Side-chain edits in a minibinder against a DUF3168 domain-containing protein

The target was a DUF3168 domain-containing protein.

Target sequence: MVDPNVLADLLLAKLRSLPDIGARVYDGLVPERVPEAGGYIRPYIAFHAGLAADLPGERDLTGLVDVTVADWSPQTTVVGPDARICRIAAQQVTAALTNLPIGGGWLMPDPDAFRVTRPLPDTQATPARAYLPLQWRLITN

Starting binder sequence: SKEELEEQFVDLLEDMLKNFQKIKKEIEEAAEDDDDDEEDLEFLKEDYEGRKEFIKDILVYIYVYFGGNDPRLIELLKEI

Co-folded model of the target and the binder:
Amino acid sequence: MVDPNVLADLLLAKLRSLPDIGARVYDGLVPERVPEAGGYIRPYIAFHAGLAADLPGERDLTGLVDVTVADWSPQTTVVGPDARICRIAAQQVTAALTNLPIGGGWLMPDPDAFRVTRPLPDTQATPARAYLPLQWRLITN
Amino acid sequence: SKEELEEQFVDLLEDMLKNFQKIKKEIEEAAEDDDDDEEDLEFLKEDYEGRKEFIKDILVYIYVYFGGNDPRLIELLKEI
């Protein structure tokens, strides 16, 4: 498997290559102020690369399992000024990333991840916004 | 392979440059029109700065980590 840090950088670059929303893709740390239009935030992506993790079924009793054998499962949190715009932006990200060839494999929505099927409000933020976490998995041969 | 990975990053750089040139042109056109909403021009400039930073980051990454060996890079640098 390609180095997970290189995979993270590839996916980050892919997100940043998207029309419109690609200008506002943040690697883990979202600026205190994000771009606004008329009091409404402009849609953006918070990217969370995650670390490669051991596959639970590949450890044995001796503890000598190869810890580099793991699935990579990044998260892209799509944020919009309201639920409708957030959902539209998330659909565009989903279309761009589903079946994306990357790093010798391809990206798919993570079937084992908890699903957030509609945008959630972030009322702690000013201006208020809606967000939708999208979880991905890299499929390899 | 290292060459295949560099190729993927350069493919993405090409896409990033297309969007960057598009917004650069939009800003130039808006600056020529005195009736344009100043707030709209500011949004374009914010996106321009964001994309410029991302292009810089990927370029540094390609040269530092892969040596910048992809033959497309010479022509792509002219577009920046």

All structures and binding outcomes described here were computational predictions, and none was measured experimentally.

L12K likely made the binder much looser than the starting design, which served as the first template. In the binder's first helix, L12 had rested against target L10, A13 and K14. The lysine variant could not be placed on the target with confidence, so its contacts were unknown. A positive charge was plausibly ill suited to this largely nonpolar patch beside a target lysine.

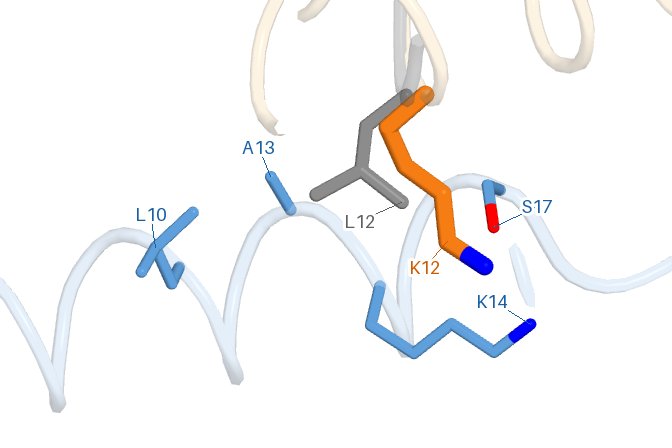
L12K, with the variant laid onto the template's pose, showing the old side chain in gray, the new one in orange and target L10, A13, K14 and S17 in blue. These views use one predicted model apiece and draw its polar contacts as dashes; some don't hold up in repeat predictions, and the text doesn't count them.

The predicted grip of the L12M+F54V variant on the target loosened. Methionine kept the leucine's partners, while valine at position 54, in the binder's second helix, retained target R16 but lost A23. Elsewhere, binder Q8 reached target I102 and binder M16 reached target A13, but binder F43 lost a backbone hydrogen bond to target R42. Neither edit could be blamed individually.

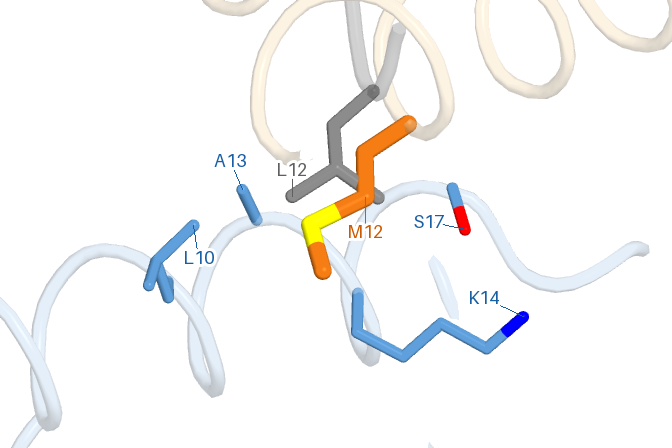
L12M beside target L10, A13, K14 and S17.

Binding-wise, the F43N variant was predicted to be improved. The phenylalanine, in the binder's second helix, had lain against A37 in a target loop. Asparagine gave up that contact and settled against target R42, to which the backbone hydrogen bond persisted. A smaller, polar side chain may have suited the arginine's surroundings better than an aromatic ring. This variant became the template.

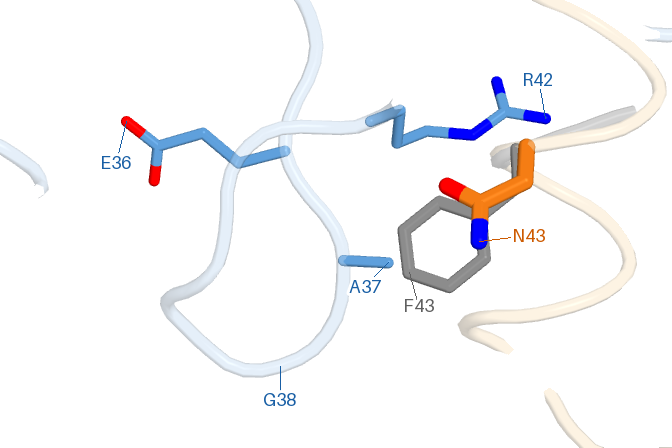
F43N beside target E36, A37, G38 and R42.

M16L+N43G likely made the binder far looser than the template. Leucine, in the binder's first helix, touched target R16 and S17 as methionine had. Glycine kept the backbone hydrogen bond to target R42 but had no side chain to lay against it. That loss, glycine's tendency to destabilize helices or a poorer fit of the branched leucine could each have contributed.

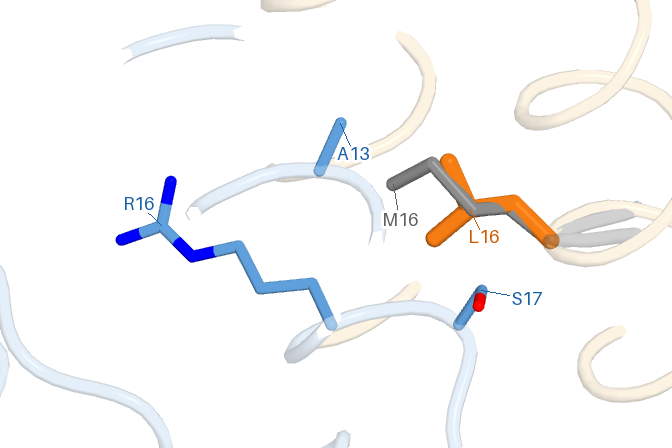
M16L beside target A13, R16 and S17.

In the model, the grip of the N19R+R51Y variant neither tightened nor loosened appreciably. Arginine at binder position 19 preserved the hydrogen bond to the backbone of target S17 and added contact with L18 and P19. Binder R51 had hydrogen-bonded to the backbone of target R16 and L18, whereas tyrosine bonded to that of L18 and D20, still lying against G22 and A23. Binder Q8 lost its bond to the backbone of target G103. Gains and losses may have balanced, and the template was kept.

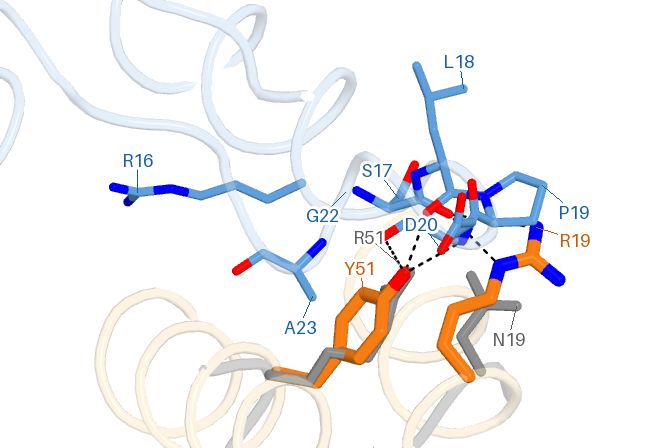
R51Y and N19R beside target R16, S17, L18, P19, D20, G22 and A23.

Predicted binding of the D47E variant was severely impaired. From the binder's second helix, D47 had formed salt bridges with target R24 and R42. Glutamate lost both, while remaining against target A23 and close to the like charge of D20. One extra methylene apparently moved the carboxylate out of register with the arginines, leaving the repulsion uncompensated.

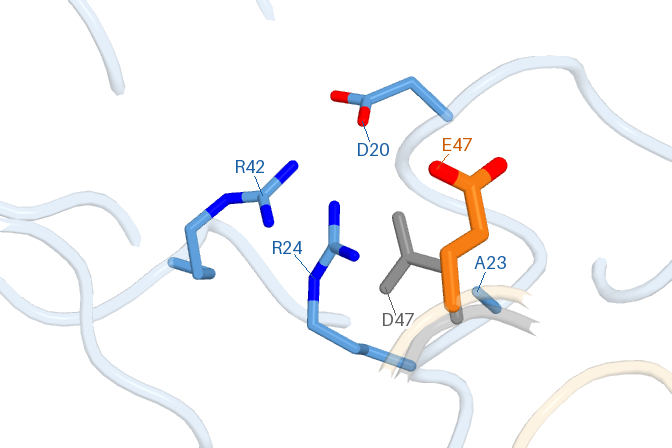
D47E beside target D20, A23, R24 and R42.

F9W+F54H was expected to make the binder much looser. F9, in the binder's first helix, had sat against target V6, D9 and L10, and tryptophan exchanged V6 for A13. Histidine hydrogen-bonded to target R16 but lost A23. Binder R51 gained a bond to the backbone of target D20, while binder L5 lost target V2 and V6 and binder Q8 lost target G103. The bulkier indole may have displaced the start of the helix, although the histidine's share was unknown.

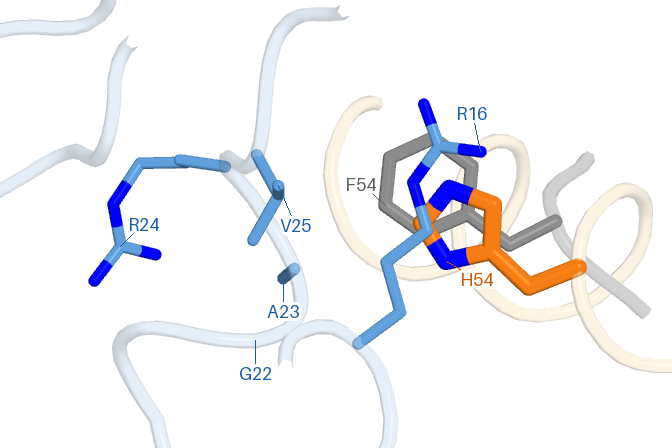
F54H beside target R16, G22, A23, R24 and V25.

The computed grip of the F9Y+L12I variant loosened sharply. Isoleucine retained the leucine's contacts with target L10, A13 and K14. Tyrosine formed hydrogen bonds to the backbone of target V6 and L10, but of the phenylalanine's packing partners it kept only L10. The altered contacts cast suspicion on position 9, though this pair alone could not establish the cause.

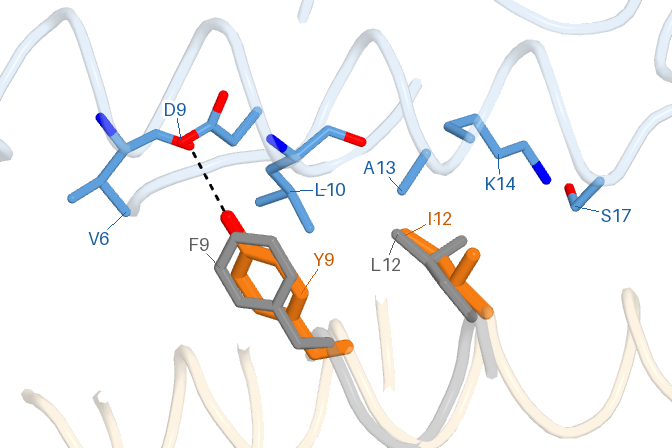
L12I and F9Y beside target V6, D9, L10, A13, K14 and S17.

Binding of the N19W variant was predicted to be essentially unchanged. Tryptophan maintained the hydrogen bond to the backbone of target S17 and reached P19, while binder Q8 again lost its bond to target G103. Position 19 evidently had room for a large ring but drew no net benefit from it, and asparagine was retained.

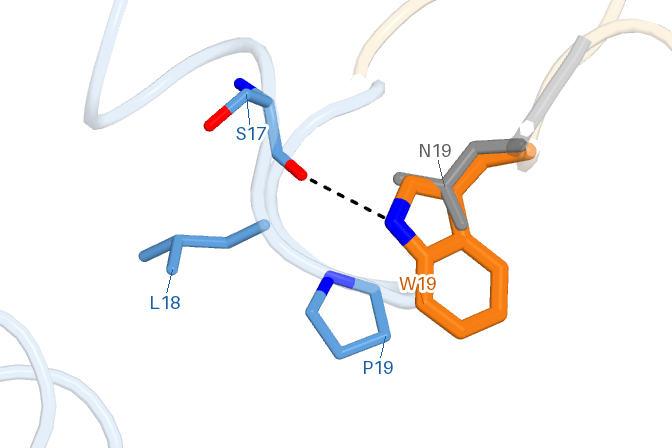
N19W beside target S17, L18 and P19.

F9Y on its own likely made the binder far looser than the template. Tyrosine kept the contacts with target V6, D9 and L10 and added a hydrogen bond to the backbone of V6, so lost contacts did not explain the result. Burying a hydroxyl against the target helix may have cost more than the bond repaid. This edit was enough to account for a large loss like that of F9Y+L12I.

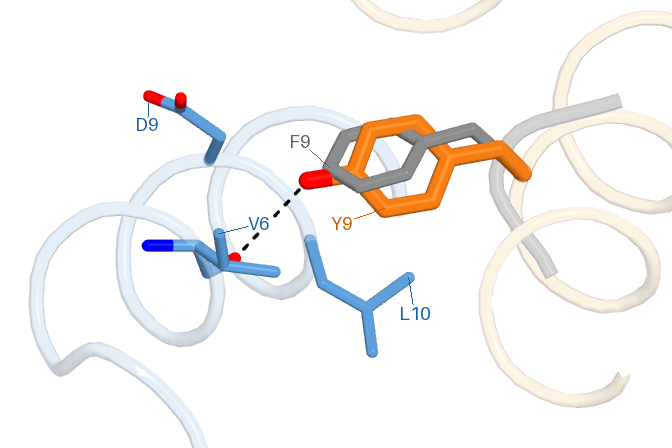
F9Y beside target V6, D9 and L10.

The modelled grip of the F54Q variant was neither tighter nor looser. Glutamine stayed against target R16 and traded the contact with A23 for a hydrogen bond to the backbone of G22. An aromatic ring thus seemed dispensable here, although the template kept its phenylalanine.

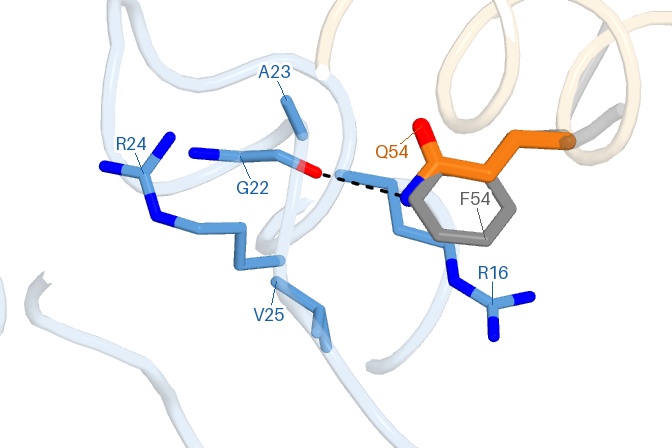
F54Q beside target R16, G22, A23, R24 and V25.

In predicted binding, the E39R variant was about the same as the template. E39, in the binder's second helix, had touched target A37 and hydrogen-bonded to the backbone of G38, whereas arginine made no lasting contact. These loop contacts probably contributed little, since even a charge reversal was tolerated. The edit was not carried forward.

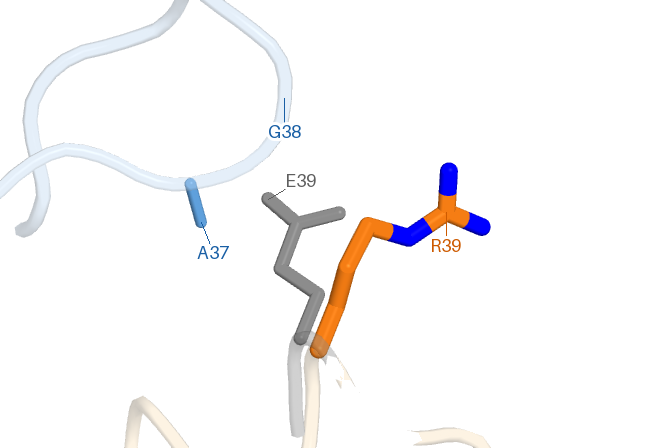
E39R beside target A37 and G38.

L12I+G50A likely made the binder tighter. Isoleucine met the same target residues as leucine, L10, A13 and K14, and alanine in the binder's second helix only grazed target A23, as glycine had. The contacts therefore offered no explanation. The β-branched isoleucine may have fitted more closely, or alanine may have steadied the helix carrying D47 and R51, but neither edit was tested alone. Both entered the template.

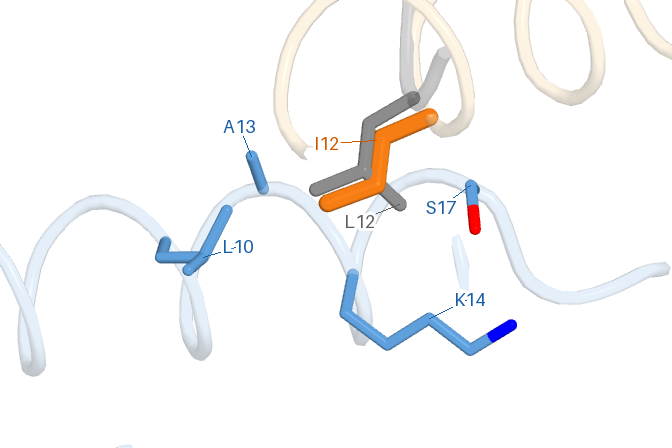
L12I beside target L10, A13, K14 and S17.

The F54S variant was predicted to grip the target about as firmly as the new template. Serine kept contact with target R16 and lost A23, against which binder A50 now rested. Together with F54Q, this suggested that losing the ring was not the main problem in the earlier variants containing F54V and F54H. The edit was not adopted.

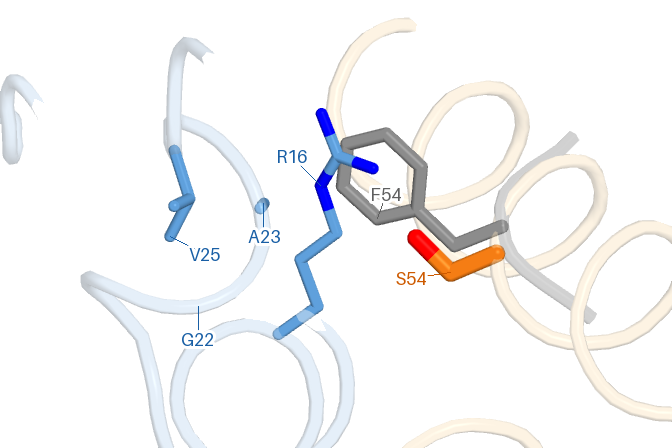
F54S beside target R16, G22, A23 and V25.

Computed binding of the N19S variant was effectively unchanged. Serine preserved the hydrogen bond to the backbone of target S17, and binder D15 gained a salt bridge with target K14. That pairing brought no evident advantage, perhaps because surface salt bridges compete with water, and the template stood.

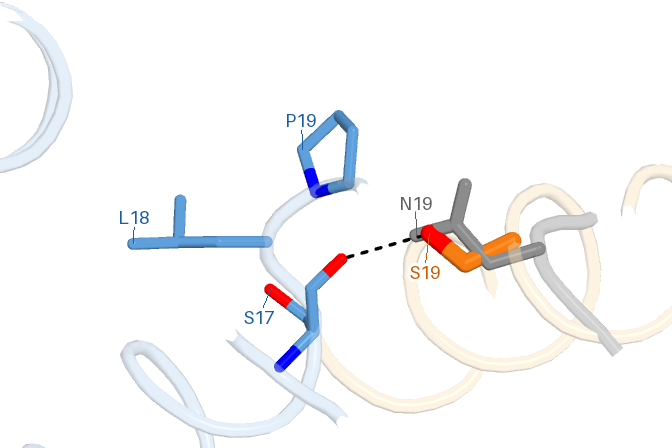
N19S beside target S17, L18 and P19.

N19S+L59A likely left the binder neither tighter nor looser. This time serine lost the hydrogen bond and only brushed target S17, suggesting that the bond mattered little. Position 59, in the binder's second helix, had no persistent target contact as either leucine or alanine. Neither edit was kept.

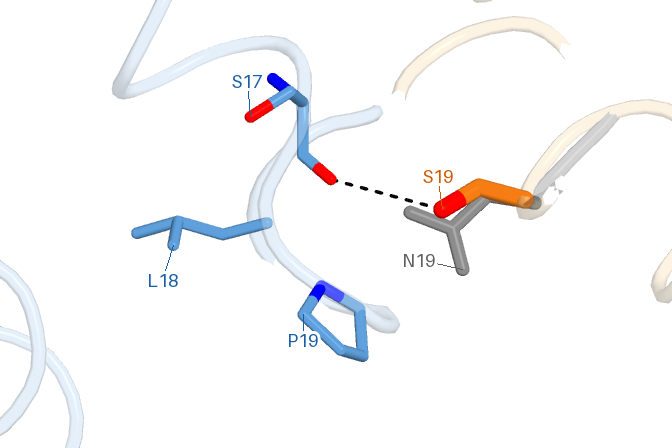
N19S, from the N19S+L59A variant, beside target S17, L18 and P19.

The predicted grip of the N19S+E79K variant also held level with the template's. Serine bonded to the backbone of target S17, as asparagine had. Position 79, in the binder's third helix, made no stable contact with the target before or after the edit, which probably explained why its charge could be reversed. The template was unchanged.

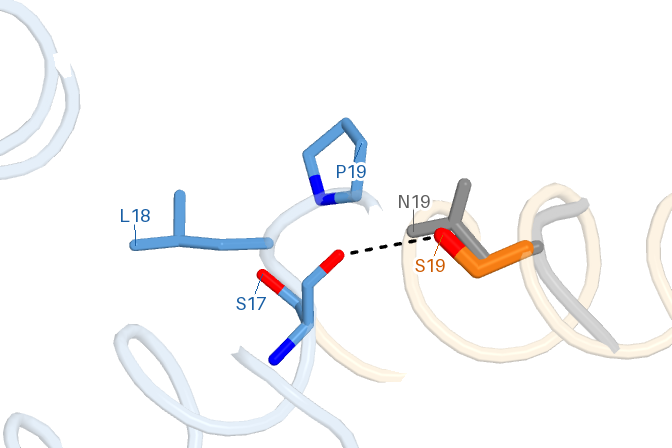
N19S, from the N19S+E79K variant, beside target S17, L18 and P19.

Binding-wise, the R51Y+D70P variant was predicted to be impaired. Tyrosine remained against target G22 and A23 and bonded to the backbone of L18, but lost the arginine's bond to R16. Position 70, in a binder loop, did not engage the target as either residue. Binder Q8 switched its hydrogen bond from the backbone of target G103 to that of P101, and binder F9 lost target V6. Binder N43 gained a bond to the backbone of target E36, and binder A50 settled against target A23. Because R51Y had been tolerated alongside N19R, the loss could have reflected either the absence of that partner or an indirect effect of proline on the fold, among other causes.

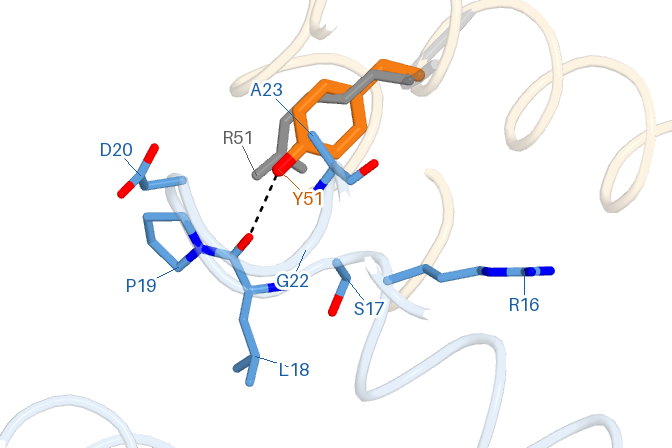
R51Y beside target R16, S17, L18, P19, D20, G22 and A23.

E3Q was expected to make the binder neither tighter nor looser. Near the start of the binder's first helix, neither glutamate nor glutamine held a contact with the target, so removing the charge probably mattered little. Binder Y65 came to touch target V6 without apparent benefit, and the edit was not retained.

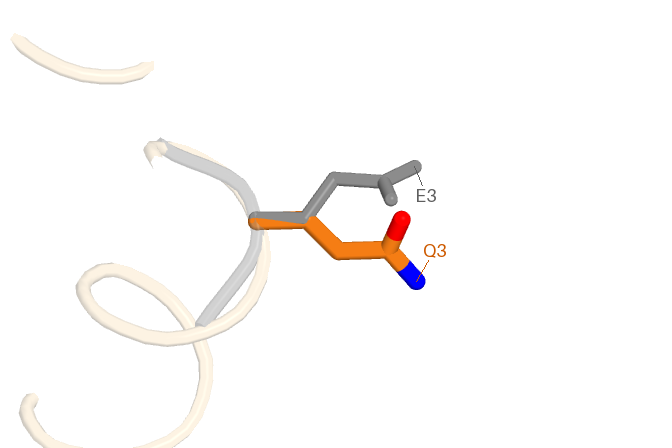
E3Q, with no target residue close enough to be drawn.

The best design overall was the template carrying L12I+G50A on top of F43N. It had a confidently modelled interface and was predicted to bind more tightly than the starting design.

Final binder sequence: SKEELEEQFVDILEDMLKNFQKIKKEIEEAAEDDDDDEEDLENLKEDYEARKEFIKDILVYIYVYFGGNDPRLIELLKEI

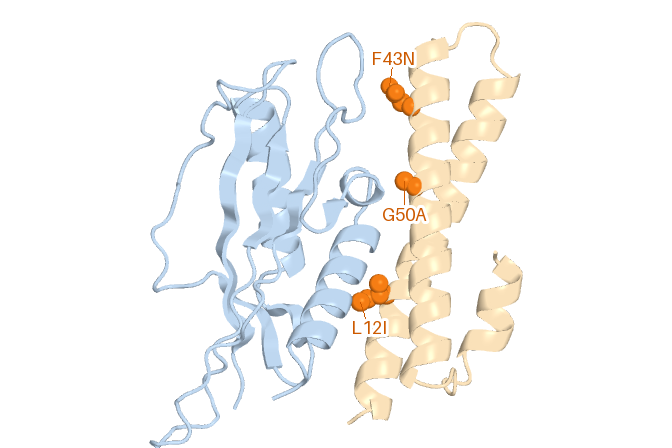
The whole final complex, with the target in pale blue, the binder in pale orange and the side chains that differ from the start as orange spheres.

Taken together, the predictions favored nonpolar side chains from the binder's first helix along the target helix running from V6 to S17. Position 9 called for phenylalanine against target V6, D9 and L10, and position 12 for an aliphatic residue against L10, A13 and K14, with isoleucine in the best design. Binder M16 continued this strip, although its contribution was never isolated.

On the second helix, the predictions favored aspartate at binder position 47 to bridge target R24 and R42, and asparagine over phenylalanine at position 43 beside R42. Alanine at position 50 was favored in combination with I12. Binder R51 bonded to the target backbone at R16 and L18, but tyrosine could replace it in one context. Binder Y61 bonded to target D9 and was never varied. Positions 19, 39 and 54 tolerated quite different side chains, as did the non-contacting positions 3, 59 and 79 in the variants examined.

The edits most clearly disfavored by the predictions were a lysine at position 12, an added hydroxyl at position 9 and a longer acid at position 47. Tryptophan at 9, methionine at 12, leucine at 16, glycine at 43 and proline at 70 also warranted caution, but each appeared only in a pair of edits. Additional hydrogen bonds or salt bridges did not by themselves ensure tighter predicted binding, which seemed to depend more on close fit at a few positions.